The target is a T9SS C-terminal target domain-containing protein from Ignavibacteria.

Target sequence: MNSIFQWFEGGLAVDDENSFAVNDYKLSQNYPNPFNPVTVISYQVPVKGFITLKVYDIIGREVQTLVNEEKAAGKYEIHFDASSLSSGVYFYKILSENYSDIKKMVFLK

Starting nanobody, numbered sequentially along its chain: EVQLVESGGGLVQAGGSLRLSCVASGINDKEFYIAWYRQPPGNERDWVATITDDLPFPADSVKGRFTVSRDNAKNTLYLQMNSLEPEDTATYYCWDLQDDIWGQGTLVTVSS

Predicted structure:
């Protein structure tokens, strides 16, 4: 319950769905995987900052940008719809000032 | 800091073989996603092959002739090129998708 903001600084003030305590960056494996044509990509951000989250194909070409903005601390979910893409292996990469991570996902139409 | 160094390029006759190496330094315990690209003289960089999770993915133009592999003990990726053709002449690069780092390249010249 209550003010989650207070316990980030010794106490967190609460009360949007992104205000749970988050101690580390994380990029989660998408679910479902393999997927058709929609999957959920989840990540978390421990401090406010600029985030990019982009999708790349097997040859490393950027095919879509999912996030390219400043995000408050919190946990996030994105529904990625690959219906316009070919079946195959894709990668999603998160990037912020001091963190990067990449995961593989398999689209099977 | 991650760095990639390609080697093994040279002059080879058509039909011959060559093995390129890409030595990755800086982050030894990471699983990394590396692609081989090549740039023919006067042309754009073209994708050659990718390795991810130890599975190779070659481009159609080199499938059956080129094999990509990894030696994790040496932090080295290899591109084994067989049945080389003059159109395979190019500077070959490795590229790390996660860190967006390119090597300096190694020149392969295939004579007819």
């Amino acid at each position: 319950m209550n003010s989650i903001f207070q316990w980030f600084e010794g106490g967190l003030a609460v009360d949007d769905e992104n205000s749970f305590a988050v101690n580390d960056y994380k990029l989660s494996q998408n679910y479902p995987n393999p997927f058709n044509p929609v999957t959920v990509i989840s990540y978390q951000v421990p401090v406010k900052g600029f985030i990019t989250l982009k999708v790349y194909d097997i040859i490393g070409r950027e095919v879509q940008t999912l996030v390219n903005e400043e995000k408050a601390a919190g946990k996030y979910e994105i529904h990625f719809d690959a219906s316009s893409l070919s079946s195959g292996v894709y990668f999603y990469k998160i990037l912020s000032e001091n963190y990067s991570d990449i995961k593989k996902m398999v689209f099977l139409k | 800091e991650v760095q990639l160094v390609e080697s093994g390029g040279g002059l080879v006759q058509a039909g011959g073989s060559l093995r390129l190496s890409c030595v990755a330094s800086g982050i030894n315990d990471k699983e990394f996603y590396i692609a081989w690209y090549r740039q023919p003289p006067g042309n754009e960089r073209d994708w050659v092959a990718t390795i991810t999770d130890d599975l190779p993915f070659p481009a159609d133009s080199v499938k059956g002739r080129f094999t990509v592999s990894r030696d994790n003990a040496k932090n080295t990726l290899y591109l084994q090129m067989n049945s080389l053709e003059p159109e395979d002449t190019a500077t070959y690069y490795c590229w790390d998708l996660q860190d967006d780092i390119w090597g300096q390249g190694t020149l392969v010249t295939v004579s007819s």

Every structure and every effect on binding described here is a computational prediction, not a measurement.

Problem: What happens when the binder takes threonine 50 to lysine, phenylalanine 57 to isoleucine and leucine 97 to phenylalanine?

Solution: The calculation strongly disfavors this candidate, so the starting design remains the incumbent, the best so far. In the incumbent, Thr50 and Phe57 of the CDR2 loop meet target Ile58, while Leu97 of CDR3 rests against target Tyr56, Phe91 and Ile102. The candidate cannot be placed reliably on the target, and no single mutation can be blamed.

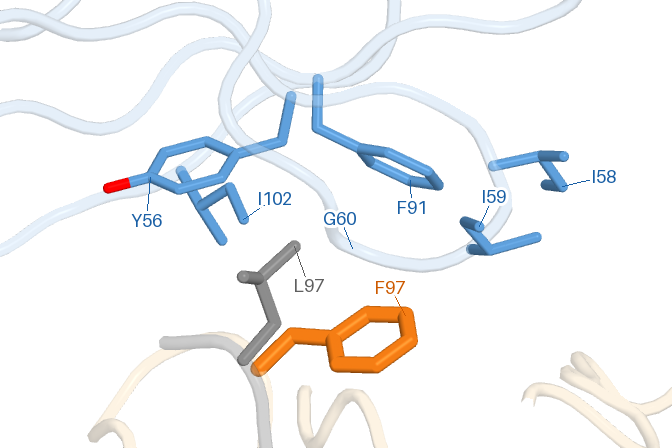
Leucine 97 to phenylalanine is overlaid on the earlier pose near target Tyr56, Phe91 and Ile102, with the old side chain gray, the new one orange and target residues blue. Dashes in these pictures mark polar contacts in a single prediction; the text counts only contacts that most of the models share.

Problem: How does the binder fare with tyrosine 33 to phenylalanine, aspartate 53 to serine and leucine 97 to isoleucine?

Solution: The set is predicted to be very damaging and is dropped. In CDR1, Tyr33 lies against target Phe91 and Ile102, and in CDR2, Asp53 forms a salt bridge with target Lys104. Serine lacks that charge and isoleucine reshapes a hydrophobic contact, but without a dependable model of the new complex, the cause stays open.

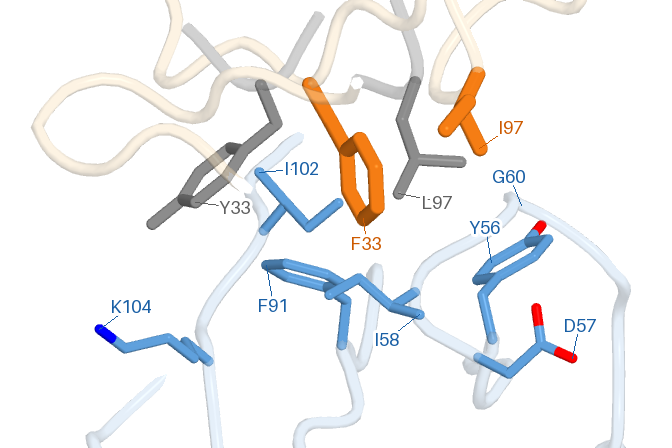
Tyrosine 33 to phenylalanine and leucine 97 to isoleucine appear with target Tyr56, Phe91 and Ile102.

Problem: What does tyrosine 33 to phenylalanine do alone?

Solution: It is predicted to be tolerated, with no real gain, and the incumbent stays. Without its hydroxyl, the ring still meets target Phe91 and trades Ile102 for Ile58 and Gly60. This suggests that the previous loss involves the mutations at binder positions 53 or 97.

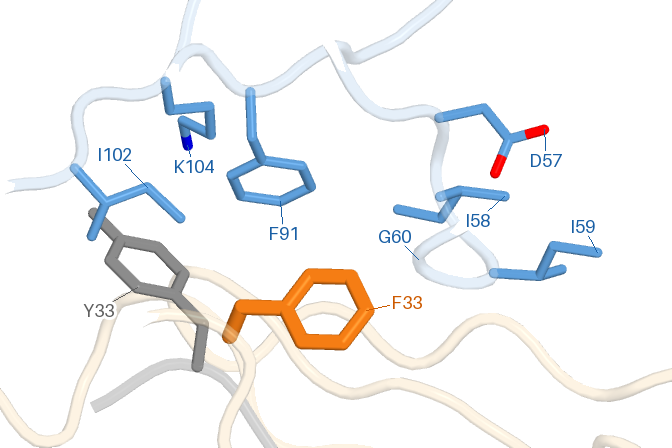
Tyrosine 33 to phenylalanine is shown beside target Ile58, Gly60, Phe91 and Ile102.

Problem: What follows from changing the binder's threonine 52 to serine?

Solution: The modelled interaction gets much weaker, so threonine is kept. This CDR2 residue sits against target Phe91 and Lys104, whereas the serine candidate finds no convincing position. Serine keeps the hydroxyl but lacks a methyl group, so that small hydrophobic contribution may matter in this version of the binder.

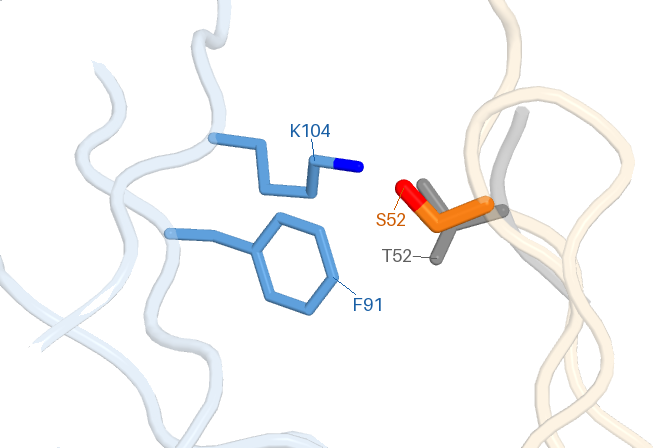
Threonine 52 to serine is drawn with target Phe91 and Lys104.

Problem: What is the effect of phenylalanine 32 to proline together with glutamine 98 to leucine?

Solution: The pair is predicted to stabilize the complex, and this candidate becomes the incumbent. Binder Phe32 has no lasting contact, but Pro32 reaches target Ile102. In CDR3, Gln98 touches Ile102 and hydrogen-bonds to the backbone of target Ser100; Leu98 gives up that bond and lies along Ser100, Asp101 and Ile102. Better nonpolar cover of this strand is a plausible reason, though either mutation could be responsible.

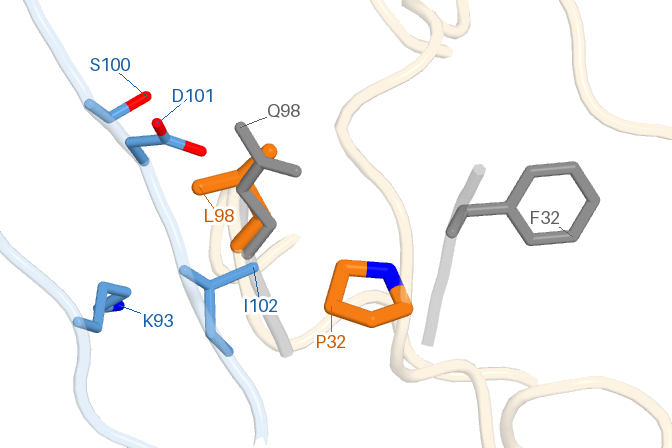
Glutamine 98 to leucine and phenylalanine 32 to proline appear near target Ser100, Asp101 and Ile102.

Problem: How do proline 32 to tyrosine, aspartate 53 to tyrosine and leucine 98 to tyrosine affect the incumbent?

Solution: They are predicted to destabilize the complex severely and are discarded. Large rings replace binder Pro32 and Leu98 beside target Ile102, and the charge paired with target Lys104 disappears. Crowding or the missing salt bridge could explain this, but there is no trustworthy structure to check.

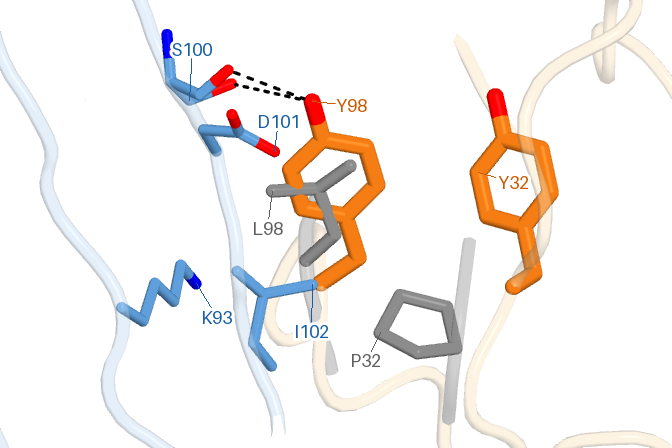
Leucine 98 to tyrosine and proline 32 to tyrosine are shown with target Ser100, Asp101 and Ile102.

Problem: What comes of tyrosine 33 to glutamine with tryptophan 95 to asparagine?

Solution: This candidate is heavily disfavored by the calculation and is set aside. In the incumbent, Tyr33 now hydrogen-bonds to the backbone of the target's Ile58–Gly60 loop and leans on Ile58 and Phe91, while Trp95 of CDR3 covers Gly60. The candidate has no settled placement. Glycine leaves room for a flat ring to approach the backbone, and small polar amides probably cannot supply the same surface.

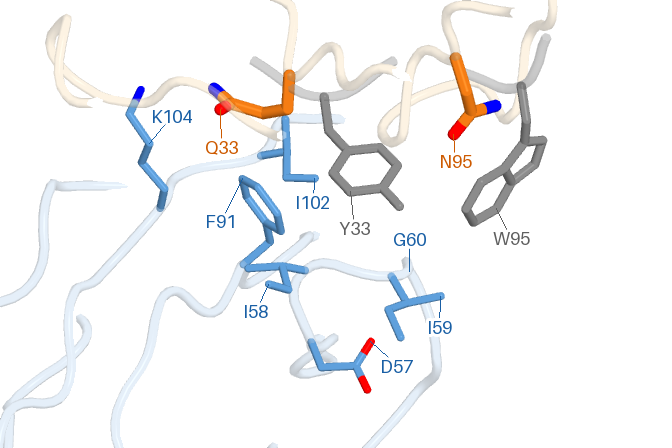
Tyrosine 33 to glutamine and tryptophan 95 to asparagine are drawn near target Ile58, Gly60 and Phe91.

Problem: What if CDR3 takes leucine 97 to glycine and leucine 98 to valine?

Solution: The modelled interaction weakens sharply, and both leucines stay. Binder Leu97 contacts target Tyr56 and Ile102 and makes a backbone hydrogen bond to Lys93, while its neighbor Leu98 follows the target's Ser100–Ile102 strand. No reliable complex emerges after mutation. Both replacements remove hydrophobic surface, and glycine may also loosen the loop.

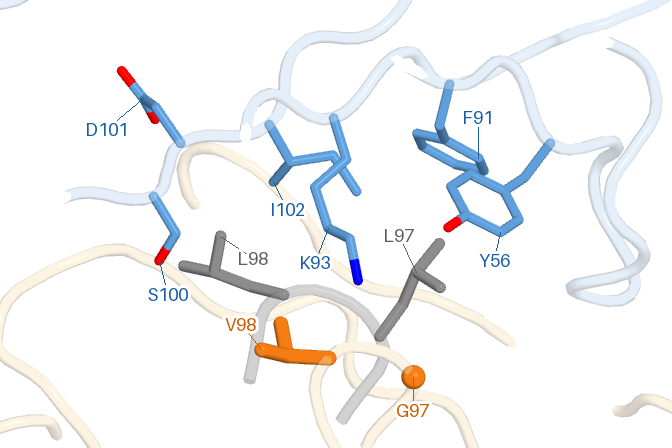
Leucine 98 to valine and leucine 97 to glycine appear with target Tyr56, Lys93 and Ile102.

Problem: How does aspartate 99 to phenylalanine, also in CDR3, compare?

Solution: It is predicted to be advantageous and is carried forward. Both the old and the new residue only graze target Ser100, so the contacts do not explain the gain, even though it belongs to this mutation alone.

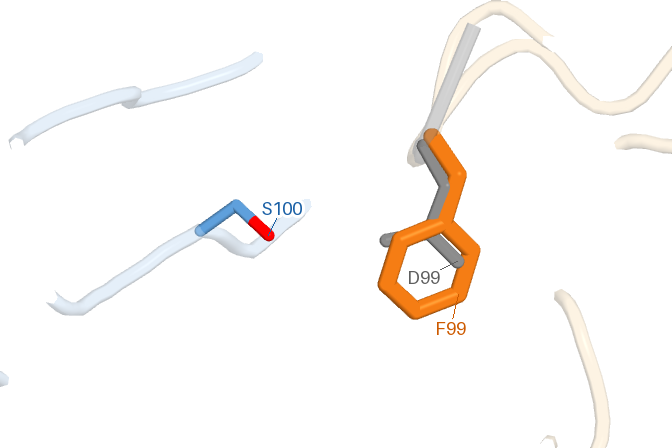
Aspartate 99 to phenylalanine is shown beside target Ser100.

Problem: What results from tyrosine 33 to phenylalanine, isoleucine 34 to methionine and aspartate 100 to asparagine?

Solution: The modelled interaction is essentially unchanged, and the incumbent is retained. Binder Phe33 loses the tyrosine's hydrogen bonds but lies against the same target loop and Phe91, suggesting that the ring matters more than the hydroxyl. Before and after, binder position 34 has no consistent contact and position 100 only brushes target Lys93.

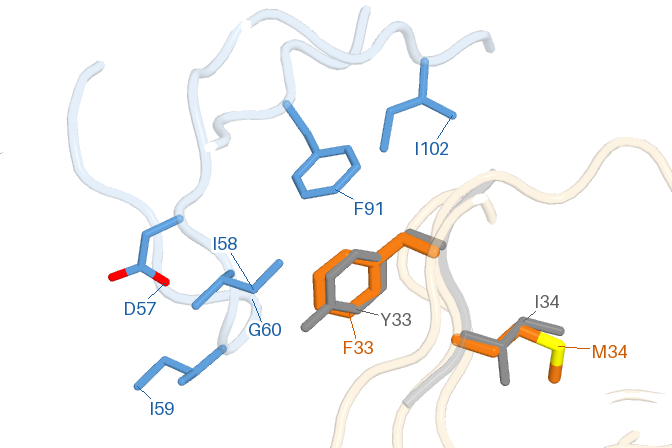
Tyrosine 33 to phenylalanine and isoleucine 34 to methionine appear with target Ile58, Ile59, Gly60 and Phe91.

Problem: What about lysine 30 to proline with tyrosine 33 to phenylalanine, both in CDR1?

Solution: The calculation neither favors nor disfavors the pair, which is not adopted. Binder position 30 has no regular partner on the target as either lysine or proline. Phe33 again covers the target's Ile58–Gly60 loop and Phe91 without hydrogen bonds.

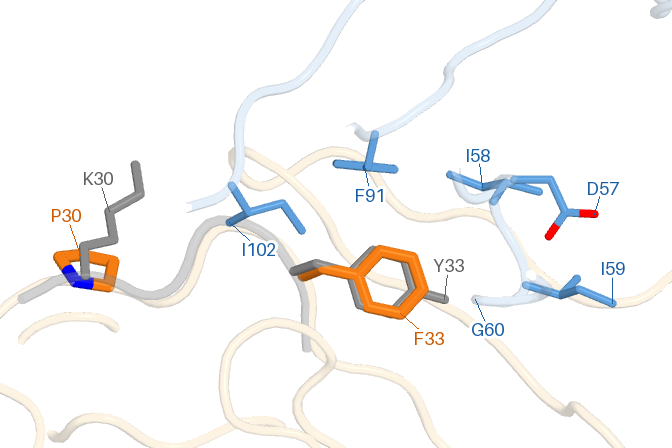
Tyrosine 33 to phenylalanine and lysine 30 to proline are drawn with target Ile58, Gly60 and Phe91.

Problem: How does the binder respond to threonine 52 to serine plus leucine 97 to alanine?

Solution: A large destabilization is predicted, and the incumbent stands. Its Thr52 touches target Phe91, and its Leu97 reaches target Tyr56 and Ile102. The candidate has no credible binding geometry. Trimming both side chains presumably uncovers part of this hydrophobic patch, although their separate shares are unknown.

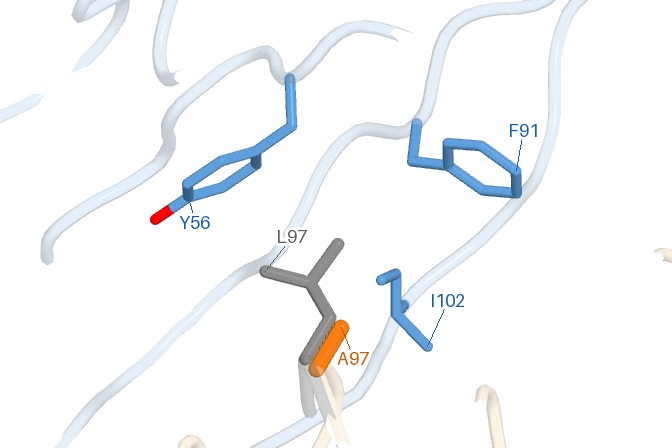
Leucine 97 to alanine is overlaid on the earlier pose beside target Tyr56, Phe91 and Ile102.

Problem: What do threonine 52 to isoleucine and leucine 97 to isoleucine do at those same positions?

Solution: They are strongly disfavored by the calculation and are not kept. Binder Ile52 retains target Phe91 and adds Ile58, Val89 and Lys104. Binder Ile97 keeps target Ile102 and the backbone bond to Lys93, but exchanges Tyr56 for Phe91. Elsewhere, binder Trp47 gains target Ile58, while Tyr33 gains target Ile102 and loses both its packing with Ile58 and its bonds to the Ile58 and Ile59 backbone. The new shapes may disturb the fit of their neighbors, so added contacts need not mean better predicted binding.

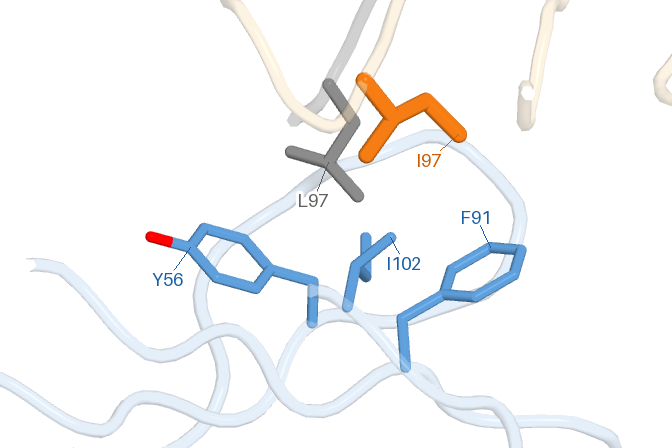
Leucine 97 to isoleucine is shown with target Tyr56, Phe91 and Ile102.

Problem: What happens when CDR1 takes aspartate 29 to glutamate, glutamate 31 to leucine and tyrosine 33 to phenylalanine?

Solution: The modelled interaction gets stronger, making this candidate the incumbent. Binder Phe33 rests on target Ile58, Gly60 and Phe91, without the former hydrogen bonds. Binder positions 29 and 31 have no persistent contact before or after, leaving the gain unexplained by contacts. Since Phe33 alone is neutral in the starting design, one or both of its companions probably contribute.

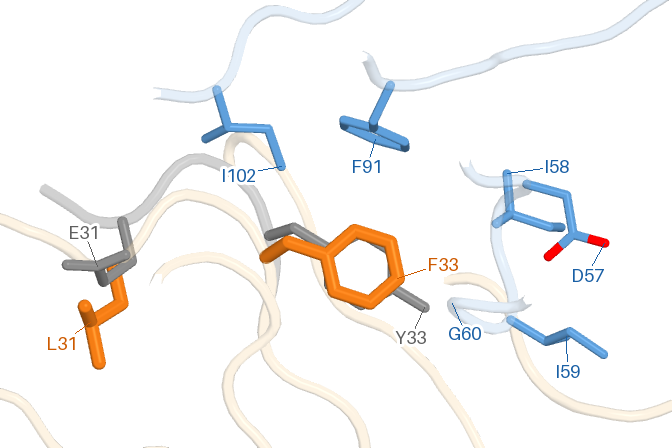
Tyrosine 33 to phenylalanine and glutamate 31 to leucine appear with target Ile58, Gly60 and Phe91.

Problem: How do phenylalanine 33 to leucine, threonine 50 to histidine and phenylalanine 57 to valine fare?

Solution: Together they are predicted to be highly damaging, and none is retained. In the incumbent, each of these positions meets target Ile58, the phenylalanines through packing and Thr50 through a hydrogen bond to its backbone. The candidate's placement is uncertain, but a disrupted fit around Ile58 is a reasonable inference.

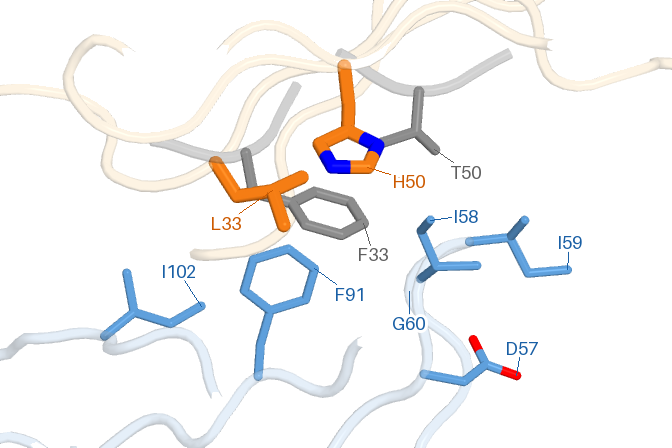
Phenylalanine 33 to leucine and threonine 50 to histidine are drawn near target Ile58, Gly60 and Phe91.

Problem: What is the effect of threonine 52 to serine with proline 58 to tyrosine in CDR2?

Solution: The pair is predicted to be tolerated, roughly matching the incumbent without replacing it. Binder Ser52 keeps threonine's contact with target Phe91, and binder position 58 still makes no sustained contact. The salt bridge from Asp53 to target Lys104 goes, while Trp47 gains target Ile58 and Phe57 gains target Val89. The cost of serine therefore seems to depend on the surrounding sequence, whether through Tyr58 or the mutations already adopted.

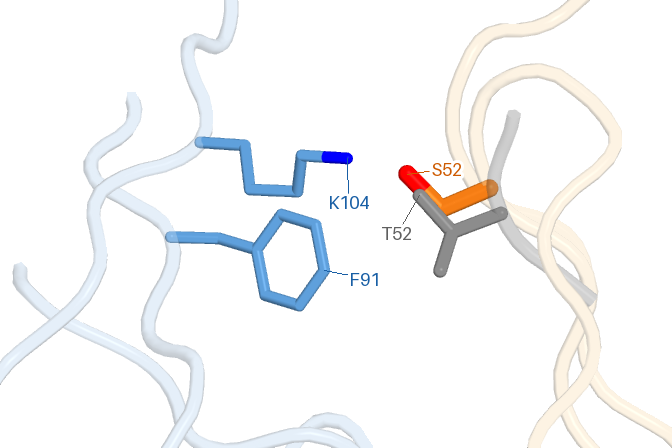
Threonine 52 to serine appears beside target Phe91 and Lys104.

Problem: What follows from proline 56 to threonine, proline 58 to tyrosine and aspartate 100 to asparagine in the binder?

Solution: The calculation favors this candidate, and it takes over as incumbent. None of the new residues holds a contact with the target, and the faint touch between Asp100 and target Lys93 is gone. However, binder Asp54 replaces Asp53 in the salt bridge to target Lys104, and binder Leu55 settles against target Val89 and Lys104. Proline restricts the backbone, so removing it may let CDR2 rearrange, though no mutation can take sole credit.

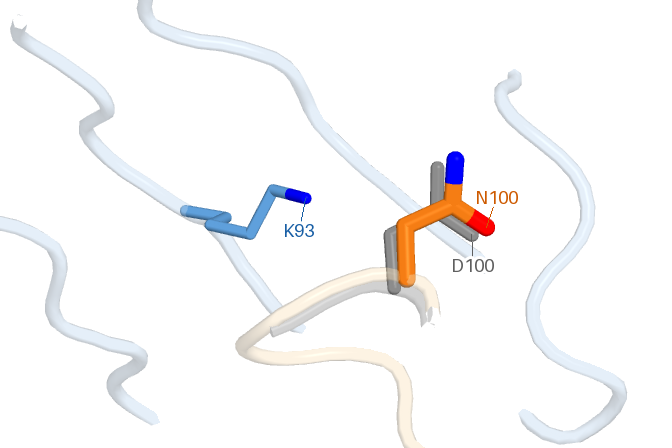
Aspartate 100 to asparagine is shown with target Lys93.

Problem: What does phenylalanine 33 to leucine do by itself?

Solution: It is predicted to destabilize the complex greatly, so phenylalanine stays. Binder Leu33 keeps target Phe91 but no longer reaches Ile58 or Gly60. Binder Leu55 also leaves target Val89 and Lys104, and new contacts from binder Trp47, Asp53 and Leu97 do not compensate. Hydrophobicity alone appears insufficient here: spanning the target's loop and strand probably takes an aromatic ring.

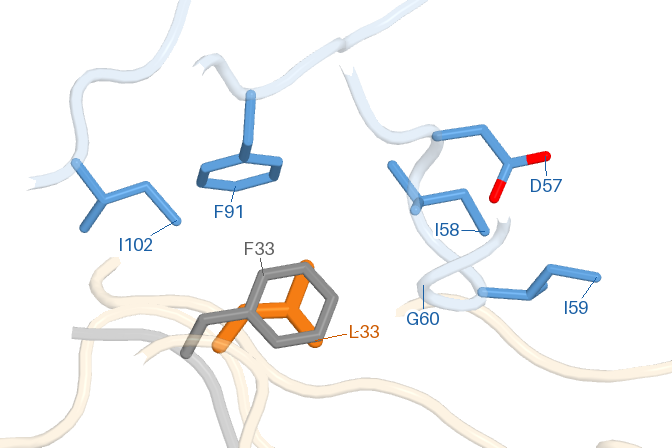
Phenylalanine 33 to leucine is drawn with target Ile58, Gly60 and Phe91.

The best design overall carries Glu29, Leu31, Pro32 and Phe33 in CDR1, Thr56 and Tyr58 in CDR2, and Leu98, Phe99 and Asn100 in CDR3. The calculation strongly favors it over the starting nanobody, and its interface is predicted with confidence.

Final sequence: EVQLVESGGGLVQAGGSLRLSCVASGINEKLPFIAWYRQPPGNERDWVATITDDLTFYADSVKGRFTVSRDNAKNTLYLQMNSLEPEDTATYYCWDLLFNIWGQGTLVTVSS

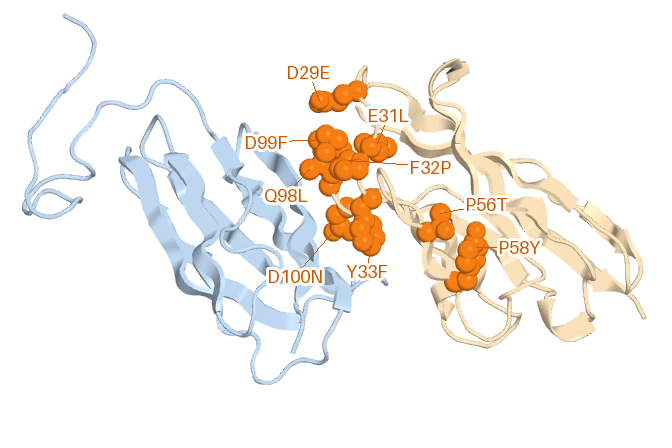
The whole final complex shows the target in pale blue and the binder in pale orange, with side chains that differ from the start as orange spheres.

For this target, the predictions favor a binder that grips the Ile58–Gly60 loop and covers the hydrophobic strand residues Tyr56, Val89, Phe91 and Ile102. At binder position 33 they favor an aromatic ring, either phenylalanine or tyrosine. Binder Trp47, Phe57 and Trp95 put further rings around the loop, while Tyr37 and Thr50 hydrogen-bond to its backbone, though none of these is tested alone.

Along the strands, the favored binder has leucine at 97, the pairing of Pro32 and Leu98 against target Ile102, and a small residue at 52, where threonine is more dependable than serine. An aspartate at 53 or 54 answers the charge of target Lys104, and binder Leu55 adds nonpolar contact beside it. Positions with little direct contact can also improve predicted binding, as Phe99 shows.

The predictions argue against a nonaromatic residue at binder position 33. They also disfavor combinations that shrink or reshape Leu97, put tyrosines at 32, 53 and 98, enlarge Thr50, or remove the rings at 57 and 95.